A nanobody against a Sel1 repeat protein from Thiothrix

Our target is a Sel1 repeat family protein from Thiothrix, with this sequence: MSKFPLLAFLVVFSVSANESPPTSPVPTPTNEIILDLQSEDPYVQNNLGWKYESGNGVPRNDSEAVKWFRKSAEQGNPYGQFNLGWMYENGRGIPHDLTQARQWYQRAATQGLGYAQEAMLRLGQQ

Our binder is a nanobody of 118 residues, which starts out like this: QVQLVESGGGLVQAGGSLRLSCVVSGSISSDDAMGWYRQAPGKQRELVAAILGYGRTIYVDSVKGRFTISKDNAKKTVYLQMNSLKPEDTADYFCNLEPIFIPGNDVWGQGTQVTVSS

Predicted structure:
Amino acid sequence: MSKFPLLAFLVVFSVSANESPPTSPVPTPTNEIILDLQSEDPYVQNNLGWKYESGNGVPRNDSEAVKWFRKSAEQGNPYGQFNLGWMYENGRGIPHDLTQARQWYQRAATQGLGYAQEAMLRLGQQ
Amino acid sequence: QVQLVESGGGLVQAGGSLRLSCVVSGSISSDDAMGWYRQAPGKQRELVAAILGYGRTIYVDSVKGRFTISKDNAKKTVYLQMNSLKPEDTADYFCNLEPIFIPGNDVWGQGTQVTVSS
């Protein structure tokens, strides 16, 4: 059992010097994002996608959210699959694509995720 | 160990309103998804509404515009405001917590009965 060390987190602000950025108080530990970026755990990857989608601890970035949701989805996490489908359905961070949305929702729905089952009904899947 | 306790169910006339509450005891992540499911007699349990990490909400079509899910972090409580109730909303309503970091370890409440009379 190993602990990841706390790492200085370089916040994306317009900082003009190469010194450490000012630490801002946030609801979660500032080093959590740095450790998440290194994780291969699909549930951590999905959570990182949500943080980029919402701008929690990092500037909001839908393209980064899609990237992390995809990593999670490809490892079979039904939440990652649902979230990737949702990004395709809404054209956020990736071009709108209902065929891809339905395919990802189907994978999550097959795993019993109710959110994905409802998404497929809304999209009129046979 | 996380426990979920629902309250606020009961008998209400069609067109009426109820507010369901789900109080969470134990340690949870603010990133965990929480939701409300319902099960009518002879039917499978179905999603009603969910609030995902950082506030994104999901509603099934049959309740959109009538039901609102919300969260009060200070009280560790998730609410379902149910307006314009219809007899087809009659069901047992269950709170669900989907832990983001522990796969397959959903937590369910005991349920609260909602009966909507015509």

The site is mostly helical and rich in aromatic side chains, including the target's Tyr43, Trp50, Tyr79, Phe82, Trp86 and Tyr115. Among them lie its polar Asn47 and Asn83 and its acidic Glu53 and Glu118. The nanobody meets this surface with all three CDR loops and part of its framework. We number each chain sequentially, without an antibody numbering scheme.

Every structure and outcome here is computed, and none has been checked by experiment. Each trial mutates the best design so far, which we call the parent sequence.

We begin with I100V in CDR3, where Ile100 only grazes the target's Tyr43, Asn46 and Asn47. The predicted affinity conferred by I100V roughly equals that of the parent sequence, so the parent stays. Valine brushes the target's Tyr43 and Tyr79, apparently trading one marginal fit for another.

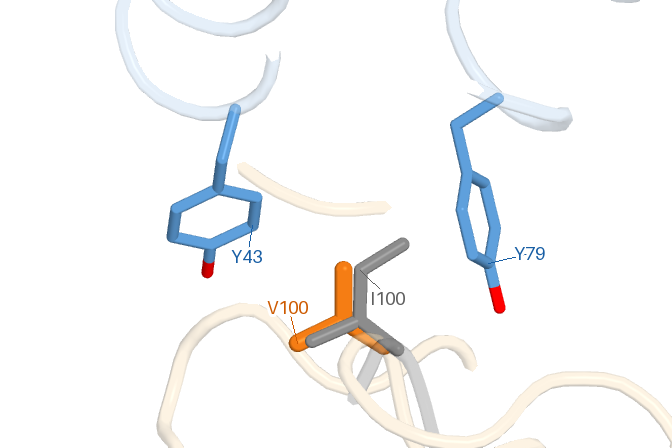
I100V is shown beside target Tyr43 and Tyr79, with the old side chain in gray, the new one in orange and target residues in blue. Each close-up shows one of several predicted models, with close polar atoms joined by dashes; only those that persist from model to model count as bonds in the text.

Next is G53S in CDR2, where the glycine lightly touches the target's Trp50. Swapping in serine is expected to leave the nanobody a weaker binder. The variant cannot be placed reliably, so we have no new contacts to read. Perhaps the loop needs a backbone shape that glycine adopts more easily.

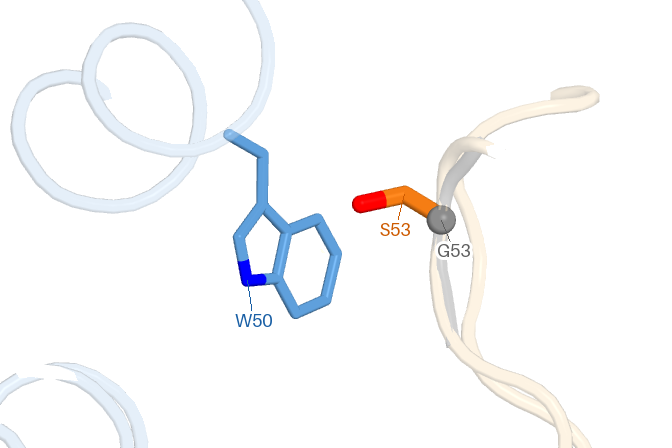
G53S is overlaid on the parent's pose, near target Trp50.

E98G removes a CDR3 side chain that lies against the target's Tyr79 and hydrogen-bonds to it. Relative to the parent sequence, E98G is predicted to bind worse. No trustworthy pose emerges, but glycine has no carboxylate to offer a tyrosine hydroxyl, and that is a likely cost.

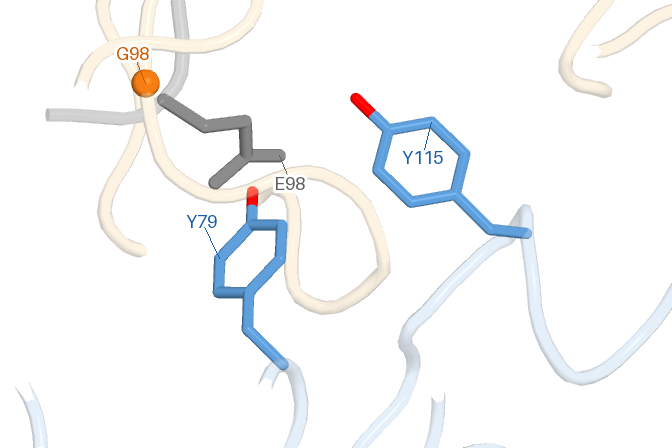
E98G is overlaid on the parent's pose, with target Tyr79 and Tyr115.

Further along CDR3, P103I replaces a proline that rests on the target's Tyr43. The predicted outcome is a loss of affinity. The new arrangement is uncertain. Proline both stiffens a loop and sits well against aromatic rings, and isoleucine may give up either benefit.

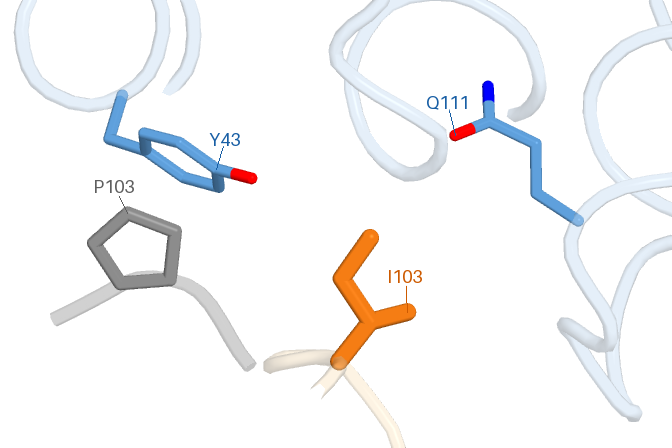
P103I is overlaid on the parent's pose, with target Tyr43 and Gln111.

Now we move to CDR1 for A33T. Ala33 is just within reach of the target's Tyr79 and Tyr115. Introduced into the binder, A33T lowers the computed affinity. Without a dependable pose, we can only suggest that a side chain branching close to the backbone fits awkwardly here.

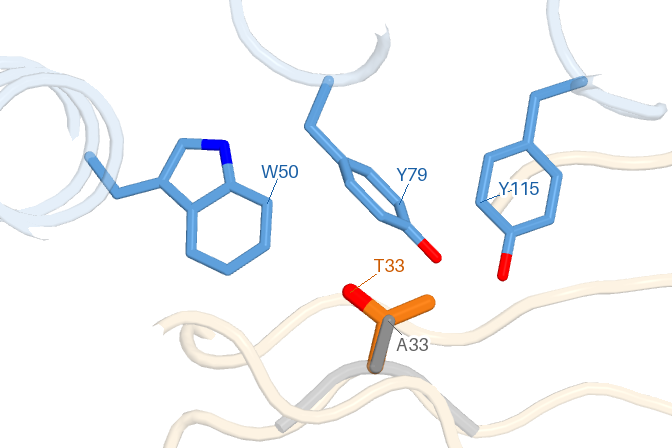
A33T is overlaid on the parent's pose, with target Trp50, Tyr79 and Tyr115.

A33Y changes the same alanine, with its faint contacts to those target tyrosines. With tyrosine in place, modelled affinity for the target worsens. Again the pose is unsettled, though the ring may simply be too large for the space.

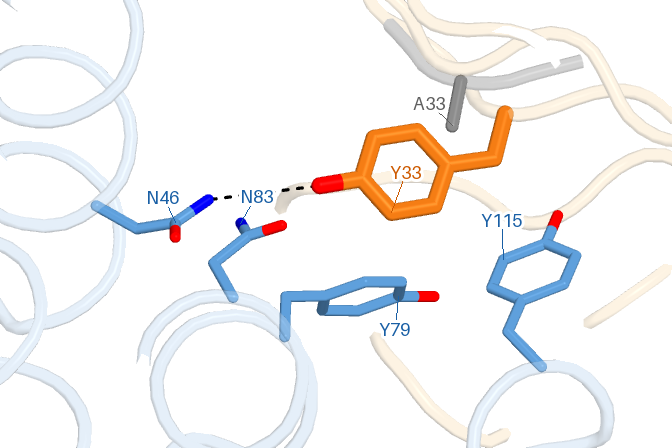
A33Y is shown with target Asn46, Tyr79, Asn83 and Tyr115.

Back in CDR2 we have R56N. Arg56 forms a salt bridge with the target's Glu53, hydrogen-bonds to its Asn83 and leans on its Trp86. The predicted affinity conferred by R56N trails that of the parent sequence. We cannot say where asparagine settles, but being short and neutral, it cannot make the salt bridge and probably cannot span the same partners.

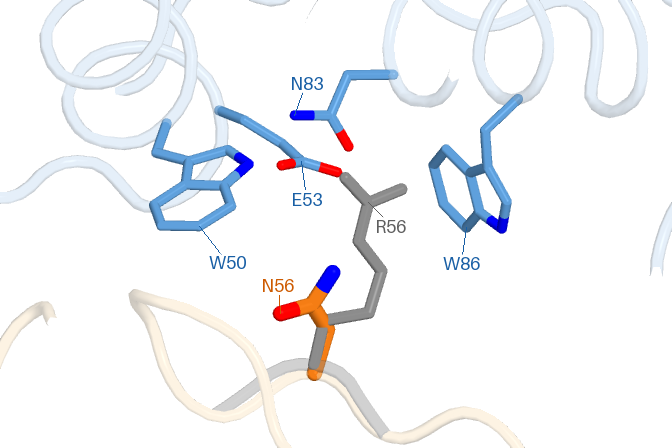
R56N is overlaid on the parent's pose, with target Trp50, Glu53, Asn83 and Trp86.

Still working from the starting sequence, we come to I100G, which removes the CDR3 side chain that skims the target's Tyr43, Asn46 and Asn47. Swapping in glycine is expected to make the nanobody a stronger binder, and I100G joins the parent sequence. Gly100 has only a glancing contact with target Tyr43, so contacts do not explain the gain. Since valine made little difference, the loop may benefit from a freedom that neither branched residue allows.

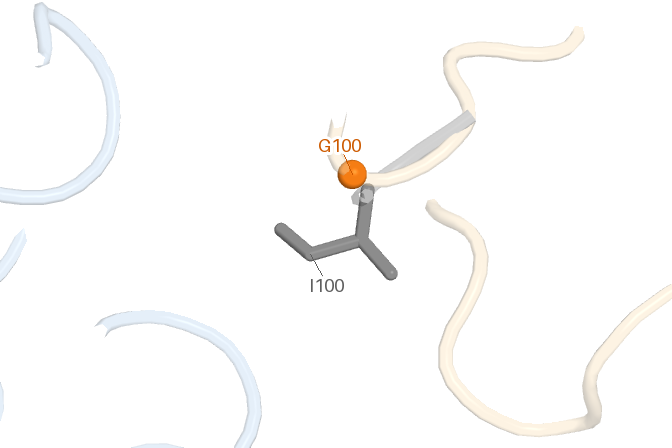
I100G is shown in the new pose, with no target residue close enough to be drawn.

A33D puts a carboxylate in CDR1, where Ala33 now just brushes the target's Tyr115. Relative to the parent sequence, A33D is predicted to bind better, and we carry it forward. Asp33 packs against target Tyr115. Elsewhere, binder Phe101 gains contact with target Tyr43, binder Ile58 loses its contact with Tyr115, and binder Asp61 is no longer near the like-charged target Glu118. Aspartate may reach Tyr115 without threonine's early branch or tyrosine's bulk, although those wider shifts could contribute too.

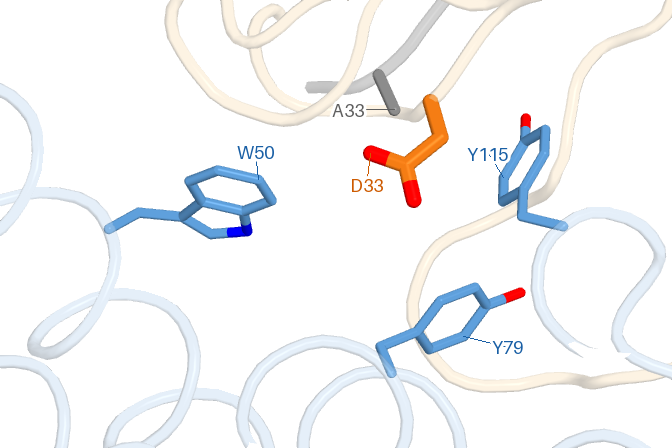
A33D is shown with target Trp50, Tyr79 and Tyr115.

L52N alters a CDR2 leucine nestled among the target's Trp50, Phe82 and Tyr115. The predicted outcome is a large loss of affinity. There is no reliable pose to inspect, but a polar amide is probably a poor substitute for a hydrophobic side chain among these rings.

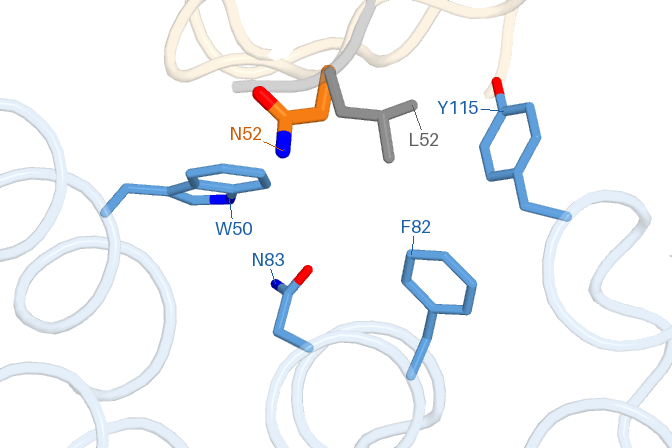
L52N is overlaid on the parent's pose, with target Trp50, Phe82, Asn83 and Tyr115.

In the same loop, Y54Q replaces a ring lying across the target's Trp50, Lys51 and Ser54. Introduced into the binder, Y54Q severely compromises the computed affinity. Glutamine keeps only the Trp50 contact. Binder Asp31 and Ile58 pick up packing with target Asn47 and Tyr115, respectively, but this seems too little to replace the broad face of the tyrosine.

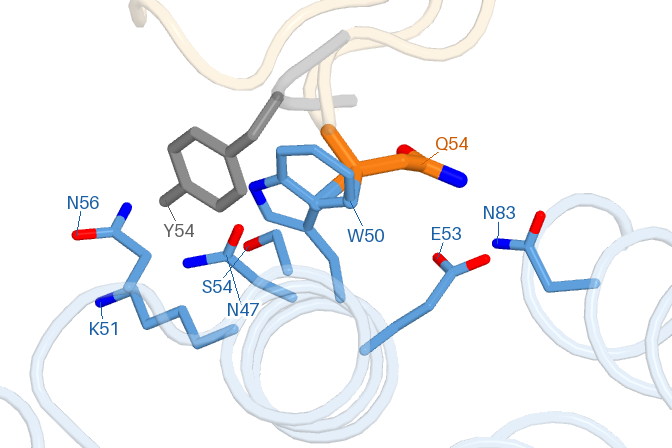
Y54Q is shown with target Asn47, Trp50, Lys51, Glu53, Ser54, Asn56 and Asn83.

I102Y takes us to CDR3, where Ile102 hardly reaches the target's Tyr79. With this mutation, modelled affinity for the target improves, and Tyr102 enters the parent sequence. The tyrosine merely grazes target Tyr43, while binder Phe101 stops packing against that residue. The contacts offer no clear reason for this result.

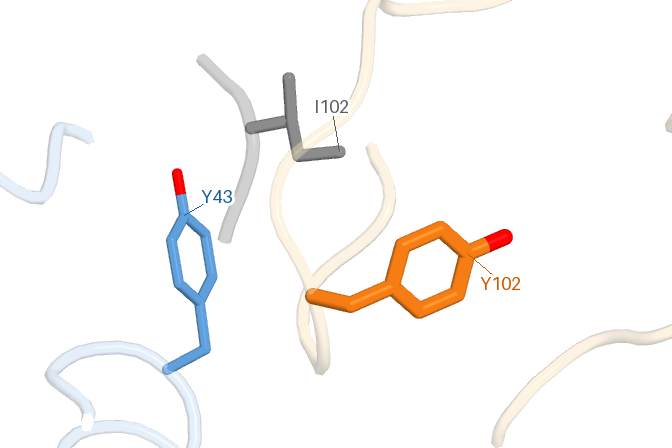
I102Y is shown in the new pose, beside target Tyr43.

In CDR1, D31V replaces an aspartate that hydrogen-bonds to the target's Asn47. The predicted affinity conferred by D31V exceeds that of the parent sequence, so we keep it. Valine gives up the hydrogen bond but packs against both Asn47 and Trp50 of the target. Beside a tryptophan, a small nonpolar group may be worth more than a charged one that must shed water to bind.

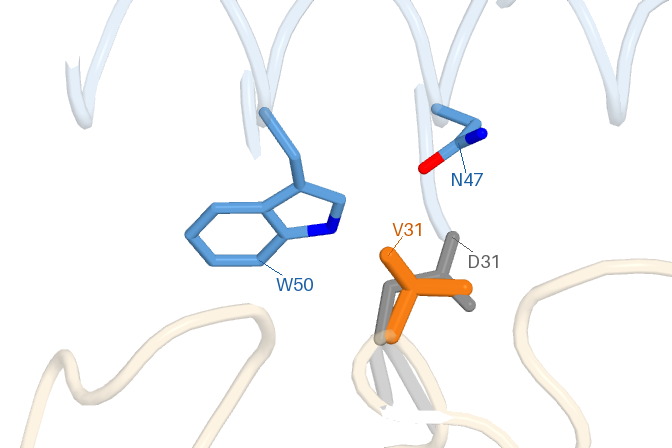
D31V is shown with target Asn47 and Trp50.

Nearby is D33I. In the current parent, Asp33 both packs against the target's Tyr115 and hydrogen-bonds to it. Swapping in isoleucine is expected to leave the nanobody a far weaker binder. Ile33 contacts target Trp50, Tyr79 and Tyr115, but the hydrogen bond is gone. Binder Tyr54 trades target Ser54 for packing and a hydrogen bond with target Asn47, while binder Arg56 and Glu98 lose contact with target Trp50 and Leu113, respectively. The missing bond probably matters, and isoleucine, branched like threonine, may also disturb the surrounding fit.

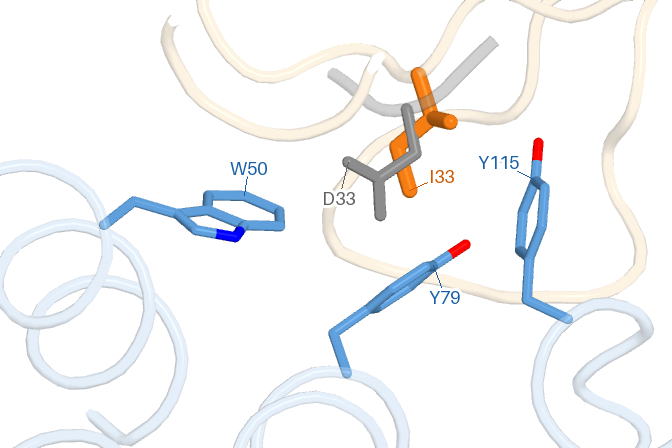
D33I is shown with target Trp50, Tyr79 and Tyr115.

L52K returns us to the CDR2 leucine that sits against the target's Trp50, Phe82 and Tyr115. Relative to the parent sequence, L52K is predicted to bind far worse. Its placement is unresolved, but lysine and asparagine together suggest that this aromatic patch accommodates neither a charged nor a polar tip well.

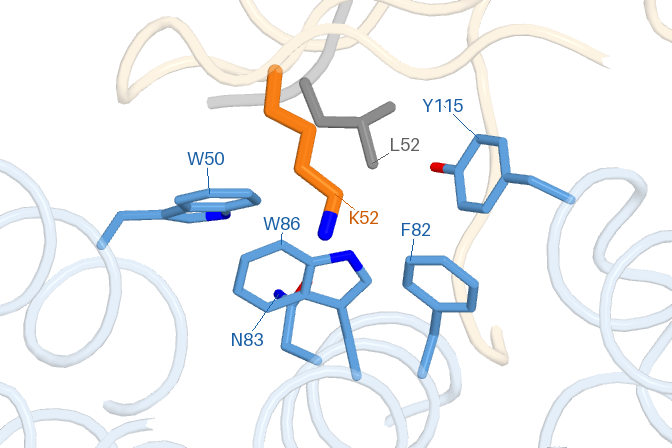
L52K is overlaid on the parent's pose, with target Trp50, Phe82, Asn83, Trp86 and Tyr115.

The best design overall carries D31V/A33D/I100G/I102Y and is predicted to bind far better than the starting nanobody. Here is its sequence: QVQLVESGGGLVQAGGSLRLSCVVSGSISSVDDMGWYRQAPGKQRELVAAILGYGRTIYVDSVKGRFTISKDNAKKTVYLQMNSLKPEDTADYFCNLEPGFYPGNDVWGQGTQVTVSS

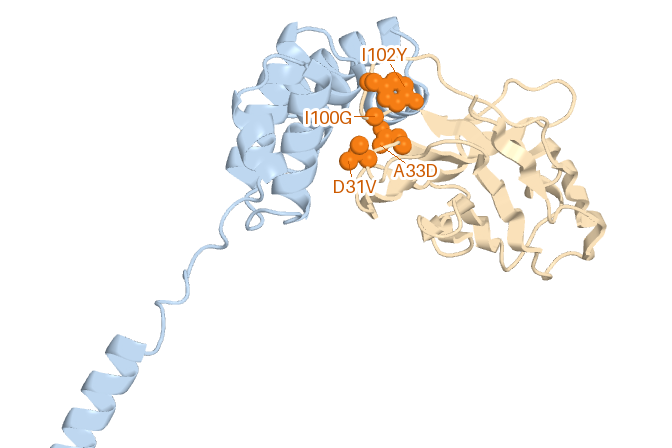
The whole final complex shows the target in pale blue and the binder in pale orange, with the side chains changed by D31V/A33D/I100G/I102Y as orange spheres.

So what does this target want? In CDR2, the predictions favor hydrophobic Leu52 among the target's Trp50, Phe82 and Tyr115, aromatic Tyr54 across its Trp50 and Lys51, and long, positive Arg56 reaching its Glu53, with glycine kept at binder position 53. In CDR1, they favor small, nonpolar Val31 beside target Trp50, and Asp33 as a hydrogen-bond partner for target Tyr115. In CDR3, they favor Glu98 bonded to target Tyr79 and Pro103 against target Tyr43. They also prefer Gly100 and Tyr102 in that loop, though neither makes much direct contact.

Most strongly, the predictions argue against a polar or charged residue at binder position 52, trading the ring at 54 for glutamine, and replacing Asp33 with isoleucine. They also disfavor threonine or tyrosine at 33, and cutting back the charged side chains at 56 and 98.